Mutations in an antibody Fv designed against a bacterial antibiotic biosynthesis monooxygenase

The target is a bacterial antibiotic biosynthesis monooxygenase, or possibly one domain of it: MNNNTTSTQSKAPLRGLGVLEVAILNVKAGLSADFEIAFSEAQKIISSMEGYISHQLQKCVEVENKYILLVNWETLEAHTEGFRGSTAYQEWKKLLHHFYDPFPTVEHFTKVEG

The starting Fv, with each chain numbered sequentially: VH: DVQLQESGPSLVKPSQTLSLTCSVTGDSITKDAWSWIRKFPGNRLEYMGYVYKTGVAYYNPSLKSRISITRDTSKNQYYLDLNSVTTEDTATYYCANFELDYWGQGTLVTVSA VL: DIVLTQSPATLSVTPGNSVSLSCRASQSVVEMLHWYQQKSHESPRLLIKAASTLMSGIPSRFSGSGSGTDFTLSINSVETEDFGMYFCQQSFGEPPTFGGGTKLEIK

This is the structural model for those sequences.
Amino acid sequence: MNNNTTSTQSKAPLRGLGVLEVAILNVKAGLSADFEIAFSEAQKIISSMEGYISHQLQKCVEVENKYILLVNWETLEAHTEGFRGSTAYQEWKKLLHHFYDPFPTVEHFTKVEG
Amino acid sequence: DVQLQESGPSLVKPSQTLSLTCSVTGDSITKDAWSWIRKFPGNRLEYMGYVYKTGVAYYNPSLKSRISITRDTSKNQYYLDLNSVTTEDTATYYCANFELDYWGQGTLVTVSA
Amino acid sequence: DIVLTQSPATLSVTPGNSVSLSCRASQSVVEMLHWYQQKSHESPRLLIKAASTLMSGIPSRFSGSGSGTDFTLSINSVETEDFGMYFCQQSFGEPPTFGGGTKLEIK
């Protein structure tokens, strides 16, 4: 006998879905302060995208001009098709891509259960 | 309306630096990023890079640090310098905005001894 | 680099007939694929932005379709001023890249 609302149970837990975008960013020497200012503008673009959850930009302690960008997306496709295929992404490129040397590799991760 | 016009020499000797100017009228170059593209004999187009309004530039890796793109906001101009040219750099050079919807008329540069 | 392969290399057509030009990308560019026309001694002219958006001032006989890796530029009832080169260009990846072009010529 199970009269308790199964619909309530289906809404309570966080989904097991979510994809972490990770990029190591090597910013050209002397440009880190300018990069951080540009990123403060650019983050408004990515945070407005469908499927965006959250992001962090963290600066490497050991290496100057090195950062890690972490972006949580609801799905892989929200990033790889939704954001990357948008006109908004073209503005993101214009604001940021000239800072990098070398250009970063972007990878995606899912949580390992257990 | 934004208009772009390339200028510079039409002939450059091998090992020299190819230097071009793009003059922009109808809007300030501080409002966008500005690109250089070239078209080789045989209709192959190559995106060379852009300069952002701050003066920081993106370069196509294929040009391997031979390229410099700079700007002078007081003249509303931006520039291409391509070092150590060879005959393989013979092409028509275009300036364009970042979105590549406004193009200059193009200037043919021949690299020849 | 993302390679764009255009076919056919040359397309001969009698004015009044309709044609389709193909552009295939080596990996998905979603809809960030653009079409240009270039006539002899002219600069490229943007016709279609983002796969299917017709630019202001471009005749409605031009249209674009596709997404991912396969894209088509269509010209209904080709007119004599349409002859020239057509290029596709992607803005999804770095660097941006262009296709090798299709020459549209009178039959």

All structures and binding effects described here are computed predictions, and none has been measured.

The first mutant changes heavy-chain alanine 57 to leucine and light-chain phenylalanine 92 to tyrosine. The backbone of Ala57, in CDR-H2, hydrogen-bonds to target Lys28, while Phe92, in CDR-L3, rests against target Arg84 and Gly85. With this pair of mutations, predicted binding suffers badly, and the starting design remains the template. No reliable binding geometry emerges. A bulkier leucine may disturb the backbone contact, but the two effects cannot be separated.

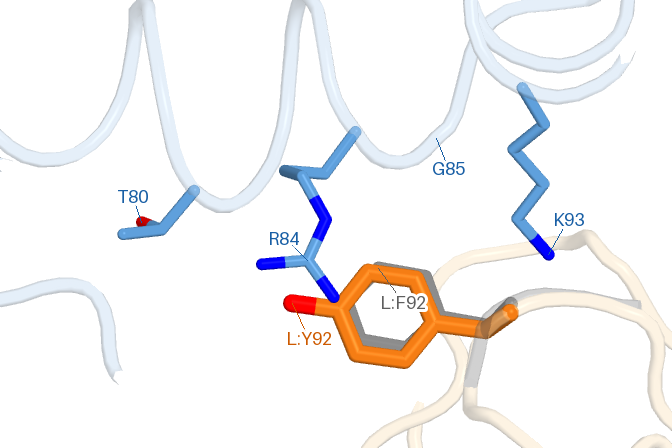
Light-chain phenylalanine 92 to tyrosine, laid onto the template's pose near target Thr80, Arg84, Gly85 and Lys93, with the old side chain gray, the new one orange and target residues blue. The close-ups each come from a single predicted structure, whose polar contacts are dashed; the text follows the consensus of the predictions, so the two can differ.

Heavy-chain tyrosine 50 to aspartate replaces a CDR-H2 residue that lies against target His98 and hydrogen-bonds to it, as well as to the backbone of target Lys93 and His98. This mutant is predicted to be a much weaker binder than the template. It cannot be placed on the target with confidence. Aspartate can accept hydrogen bonds, but it probably lacks the reach, ring surface and donor hydroxyl that this site uses.

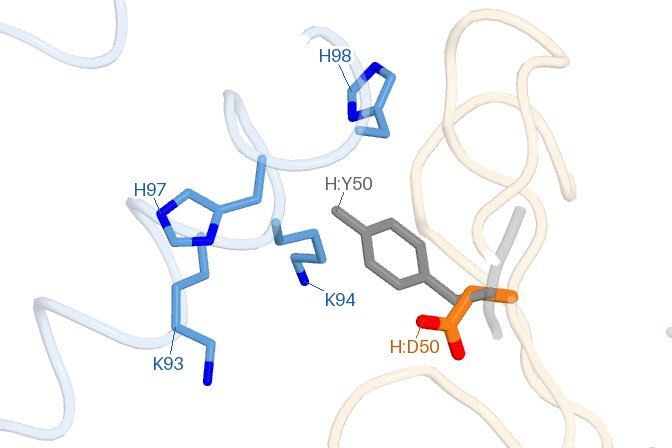
Heavy-chain tyrosine 50 to aspartate, with target Lys93, Lys94, His97 and His98.

Heavy-chain valine 56 to phenylalanine alters a CDR-H2 side chain nestled against target Leu31 and His98. The resulting Fv is expected to bind far more loosely. Its position on the target is uncertain. Both residues are hydrophobic, so the likely problem is a ring too large for the space valine fills.

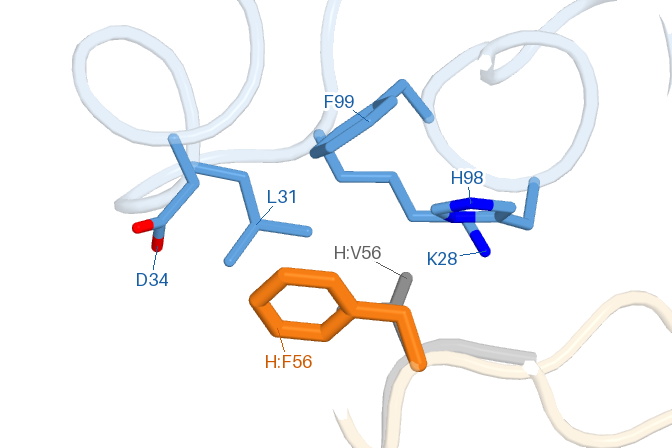
Heavy-chain valine 56 to phenylalanine, with target Lys28, Leu31, Asp34, His98 and Phe99.

Light-chain methionine 32 to serine shortens a CDR-L1 residue that lies across target Gly85, Ser86 and Gln90. The mutation makes the Fv bind better in the prediction, and this mutant becomes the template. Ser32 only grazes target Arg84, Gly85 and Gln90, but the backbone of light-chain Phe92 gains a hydrogen bond to Arg84. Removing bulk may let the light chain settle more favorably against this helical surface.

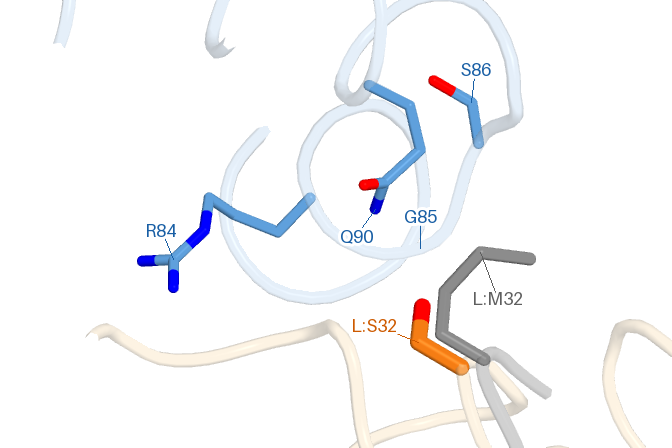
Light-chain methionine 32 to serine, with target Arg84, Gly85, Ser86 and Gln90.

The next mutant combines heavy-chain tyrosine 50 to serine with heavy-chain tyrosine 52 to tryptophan. Tyr50 hydrogen-bonds to the target around His98, and Tyr52, also in CDR-H2, leans on target Lys94 and His98. Under these mutations, computed binding deteriorates sharply. No dependable complex is obtained. As with aspartate, losing the ring and reach of Tyr50 could be enough, so the effect of the tryptophan is unknown.

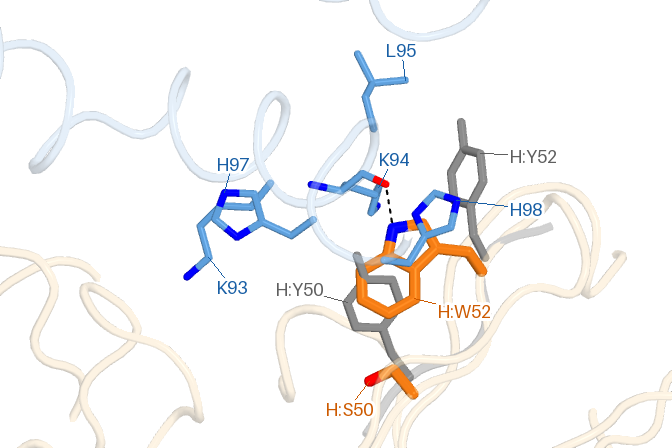
Heavy-chain tyrosine 50 to serine and tyrosine 52 to tryptophan, with target Lys93, Lys94, Leu95, His97 and His98.

Light-chain phenylalanine 92 to tyrosine is now made alone. In the template, Phe92 rests on target Arg84 and hydrogen-bonds to it through its backbone. The mutant is a stronger predicted binder and becomes the template. Tyr92 keeps these contacts and adds a hydrogen bond to the backbone of target Thr80, so the hydroxyl probably supplies the gain. This casts suspicion on heavy-chain Leu57 in the first mutant, although that design also still had light-chain Met32.

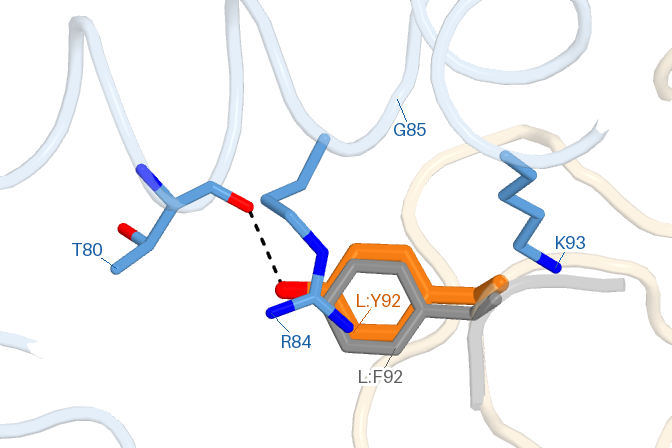
Light-chain phenylalanine 92 to tyrosine, with target Thr80, Arg84, Gly85 and Lys93.

Heavy-chain isoleucine 29 to valine, in CDR-H1, is paired with light-chain proline 96 to aspartate, in CDR-L3. Neither original residue touches the target consistently. This Fv is modelled to bind more tightly, and both mutations are carried into the template. Val29 likewise makes no lasting contact, whereas Asp96 forms a salt bridge with target Lys93, which already pairs with light-chain Glu94. The added charge complementarity is a plausible cause, though neither mutation is tested alone.

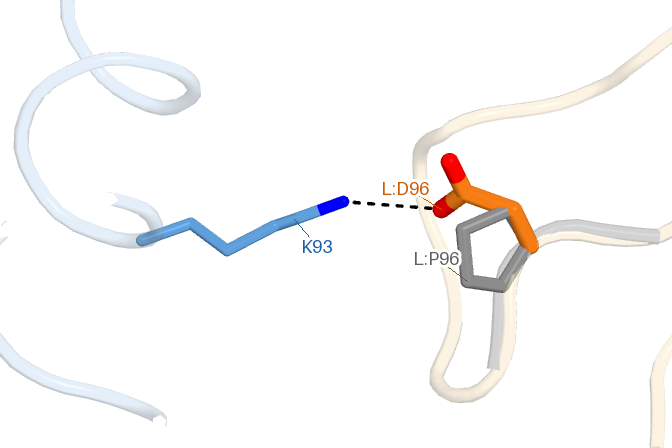
Light-chain proline 96 to aspartate, with target Lys93.

Light-chain glutamate 31 to lysine reverses the charge of a CDR-L1 residue that has no persistent contact with the target. The mutation leaves predicted binding about the same, and the template keeps Glu31. Lysine finds no stable partner either, which suggests that charge matters little here.

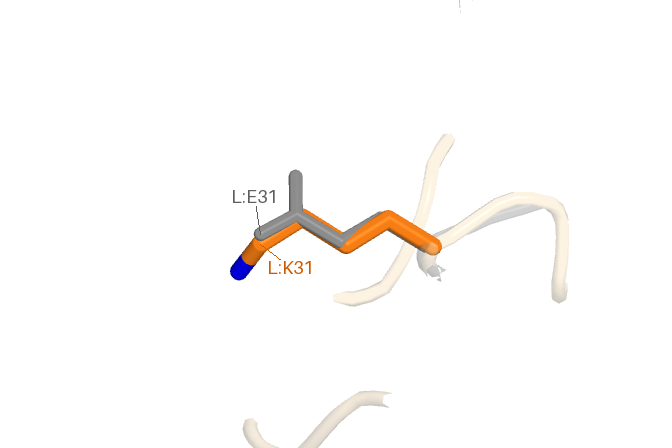
Light-chain glutamate 31 to lysine, with no target residue close enough to be drawn.

Heavy-chain phenylalanine 98 to asparagine replaces a CDR-H3 ring that sits against target Lys93 and Lys94. With asparagine here, predicted binding suffers greatly. The Fv adopts no well-defined position on the target. Lysine has a long hydrocarbon stem beneath its charged tip, and a broad aromatic face probably covers these stems better than a small amide can.

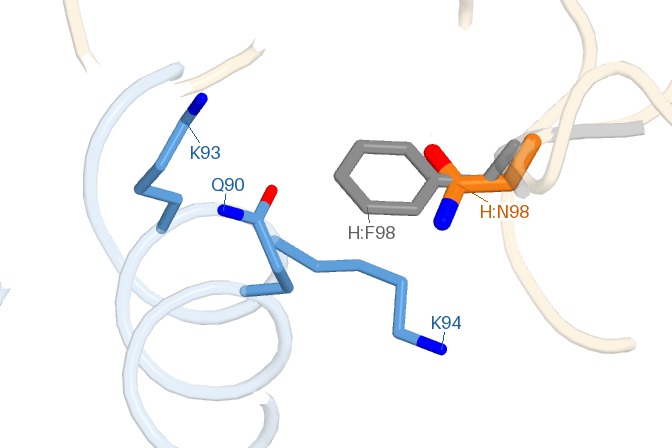
Heavy-chain phenylalanine 98 to asparagine, with target Gln90, Lys93 and Lys94.

Heavy-chain tyrosine 50 to histidine is made together with heavy-chain glutamate 99 to glutamine. In the current template, Tyr50 hydrogen-bonds to the backbone of target Lys93 and Lys94, and both hydrogen-bonds to and lies against His98. Glu99, in CDR-H3, forms a salt bridge with Lys94. The double mutant is computed to be a far weaker binder than the template. Its binding geometry is unresolved. Histidine is aromatic but shorter than tyrosine, and glutamine removes the charge needed for the salt bridge, so either could be responsible.

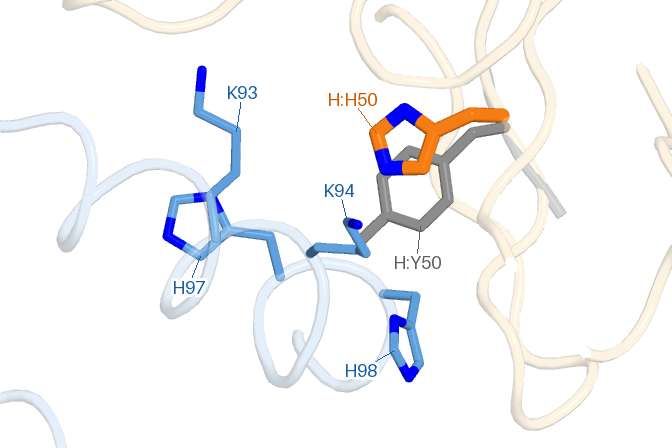
Heavy-chain tyrosine 50 to histidine, laid onto the template's pose, with target Lys93, Lys94, His97 and His98.

Heavy-chain alanine 33 to isoleucine enlarges a CDR-H1 residue that touches target Lys94. This Fv is predicted to bind much more loosely. Ile33 still touches Lys94, but heavy-chain Asp32 loses its salt bridge to that lysine, and heavy-chain Tyr50 loses its hydrogen bonds to the backbone of Lys93 and Lys94. The branched side chain probably wedges these partners apart.

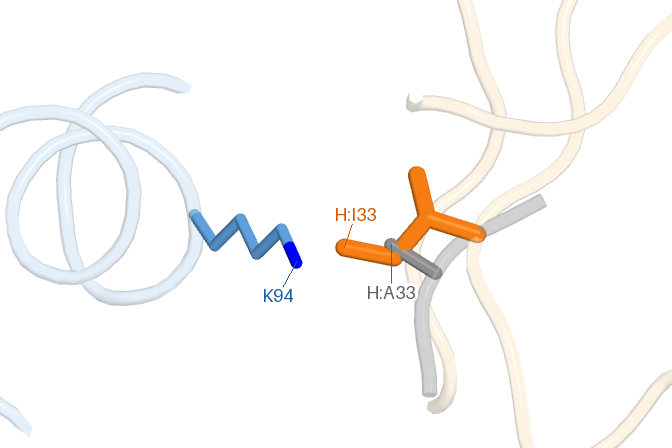
Heavy-chain alanine 33 to isoleucine, with target Lys94.

Heavy-chain tyrosine 58 to alanine removes a CDR-H2 ring that lies against target His98. The mutation makes the Fv bind far worse in the model. Ala58 remains in contact with His98, yet heavy-chain Tyr50 loses its hydrogen bonds to that residue and to the backbone of target Lys93 and Lys94. The Tyr58 ring therefore seems to brace the arrangement on which those bonds depend.

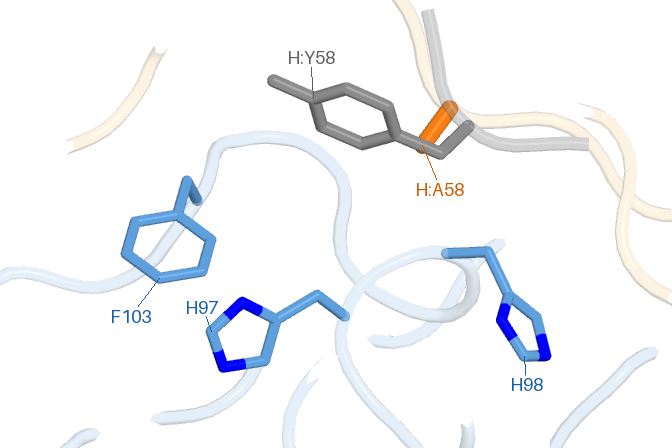
Heavy-chain tyrosine 58 to alanine, with target His97, His98 and Phe103.

Heavy-chain phenylalanine 98 to glutamine puts a longer amide in place of the ring against target Lys93 and Lys94. With this mutation, predicted binding falls steeply. Again no trustworthy complex emerges. The extra length relative to asparagine apparently does not compensate for the missing aromatic surface.

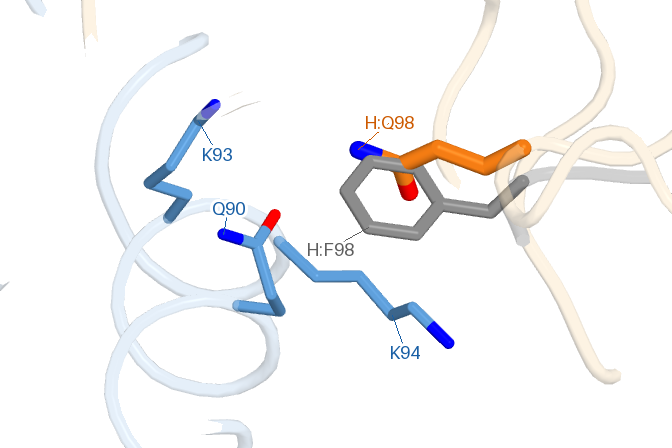
Heavy-chain phenylalanine 98 to glutamine, with target Gln90, Lys93 and Lys94.

Another mutant joins heavy-chain phenylalanine 98 to leucine with light-chain valine 30 to isoleucine. Phe98 covers target Lys93 and Lys94, and Val30, in CDR-L1, rests on target Glu81 and Gly85. The mutant is expected to be a much weaker binder than the template. It cannot be positioned reliably. Leucine may be hydrophobic without being broad or flat enough, but crowding by Ile30 could also contribute.

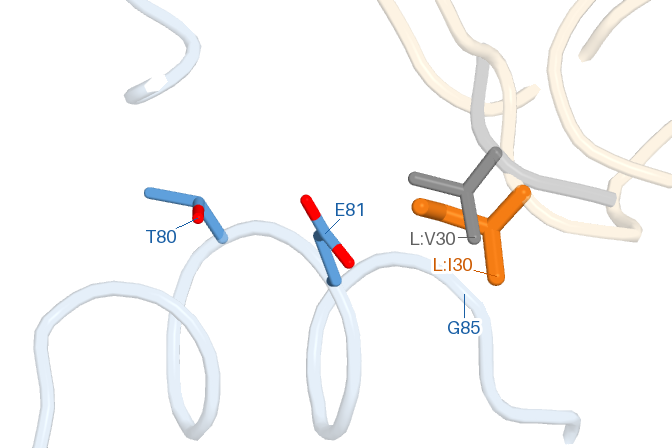
Light-chain valine 30 to isoleucine, with target Thr80, Glu81 and Gly85.

Heavy-chain aspartate 32 to serine neutralizes a CDR-H1 residue that forms a salt bridge with target Lys94. This Fv is predicted to bind about as tightly as the template, which retains Asp32. Ser32 hydrogen-bonds to the same lysine. A neutral polar partner appears sufficient, perhaps because heavy-chain Glu99 still supplies a negative charge.

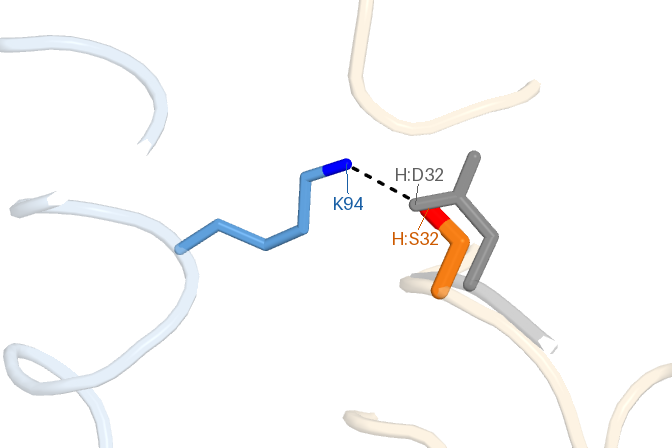
Heavy-chain aspartate 32 to serine, with target Lys94.

Light-chain serine 32 to tryptophan replaces a residue that only brushes target Arg84 and Gly85. The mutation makes predicted binding far worse. Trp32 hydrogen-bonds to the backbone of Arg84 and spreads over target Gly85, Ser86, Thr87 and Gln90, while the backbone of light-chain Tyr92 gains a hydrogen bond to target Tyr89. However, heavy-chain Tyr50 loses its hydrogen bonds to target His98 and the backbone of Lys93 and Lys94. Bulk here probably shifts the whole Fv, consistent with the earlier advantage of serine over methionine.

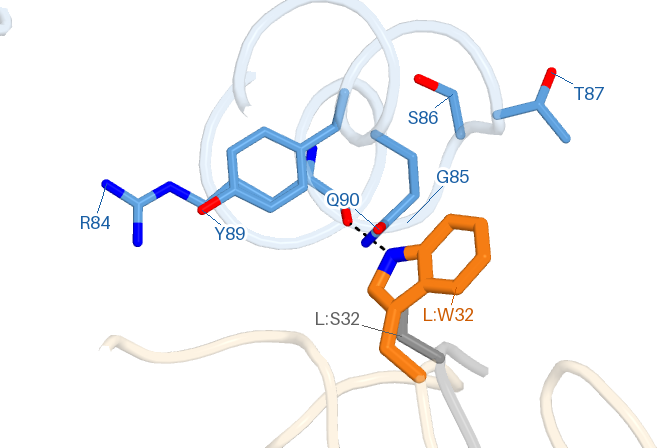
Light-chain serine 32 to tryptophan, with target Arg84, Gly85, Ser86, Thr87, Tyr89 and Gln90.

Heavy-chain phenylalanine 98 to lysine exchanges the ring against target Lys93 and Lys94 for a flexible, positively charged side chain. With lysine here, computed binding suffers severely. The new residue scarcely reaches Lys94, and although light-chain Glu94 now rests against Lys93, heavy-chain Tyr50 loses its hydrogen bond to the Lys94 backbone. Loss of the ring, shared by every mutant at this position, is the likely cause, possibly compounded by charge repulsion.

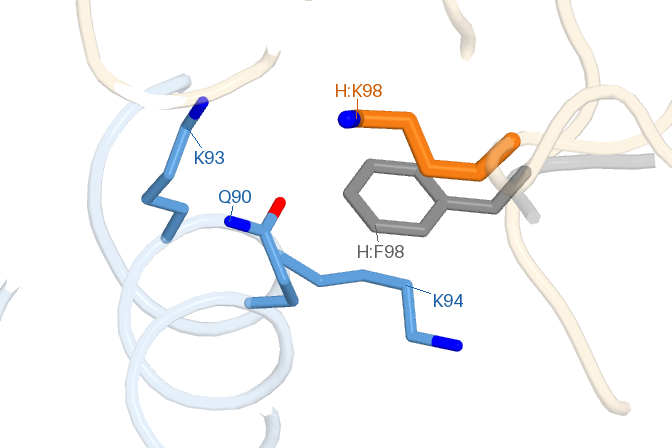
Heavy-chain phenylalanine 98 to lysine, with target Gln90, Lys93 and Lys94.

The best design overall carries heavy-chain isoleucine 29 to valine and light-chain methionine 32 to serine, phenylalanine 92 to tyrosine and proline 96 to aspartate. It is predicted to bind far better than the starting Fv, with a confidently modelled interface.

Its sequence is: VH: DVQLQESGPSLVKPSQTLSLTCSVTGDSVTKDAWSWIRKFPGNRLEYMGYVYKTGVAYYNPSLKSRISITRDTSKNQYYLDLNSVTTEDTATYYCANFELDYWGQGTLVTVSA VL: DIVLTQSPATLSVTPGNSVSLSCRASQSVVESLHWYQQKSHESPRLLIKAASTLMSGIPSRFSGSGSGTDFTLSINSVETEDFGMYFCQQSYGEPDTFGGGTKLEIK

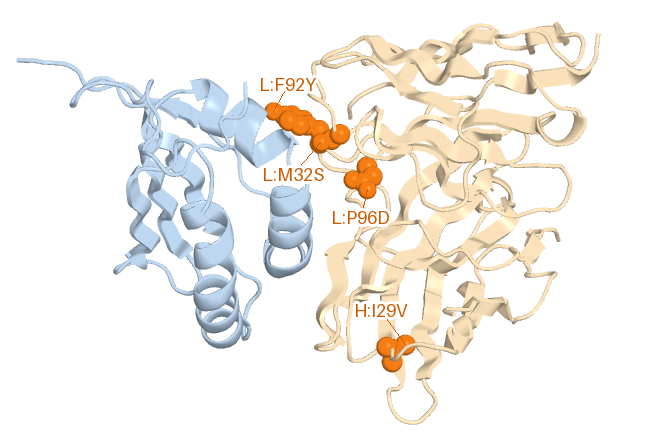
The final complex, with the target pale blue, the Fv pale orange and side chains that differ from the start shown as orange spheres.

The predictions favor a binder that surrounds the target's helical Lys93, Lys94 and His98 with aromatic rings and polar partners. Heavy-chain Tyr50 supplies central hydrogen bonds, Tyr58 appears to support it, Tyr52 lies alongside, and Phe98 covers the lysines. Target Lys93 pairs with acidic light-chain Glu94 and Asp96, while Lys94 pairs with heavy-chain Glu99 and accepts either aspartate or serine at heavy-chain position 32. Near target Thr80 and Arg84, tyrosine is preferred to phenylalanine at light-chain position 92. The modelled interface also includes light-chain Ser91 at target Gln90 and Lys93, light-chain Val30 at Glu81 and Gly85, the heavy-chain Ala57 backbone at Lys28, and a salt bridge from heavy-chain framework Lys64 to Asp101.

The predictions also favor compact side chains at heavy-chain positions 33 and 56 and light-chain position 32, where alanine, valine and serine do best among those tried. They disfavor enlarging these residues, removing the rings at heavy-chain positions 50, 58 and 98, and gaining contacts elsewhere at the expense of the Tyr50 hydrogen bonds.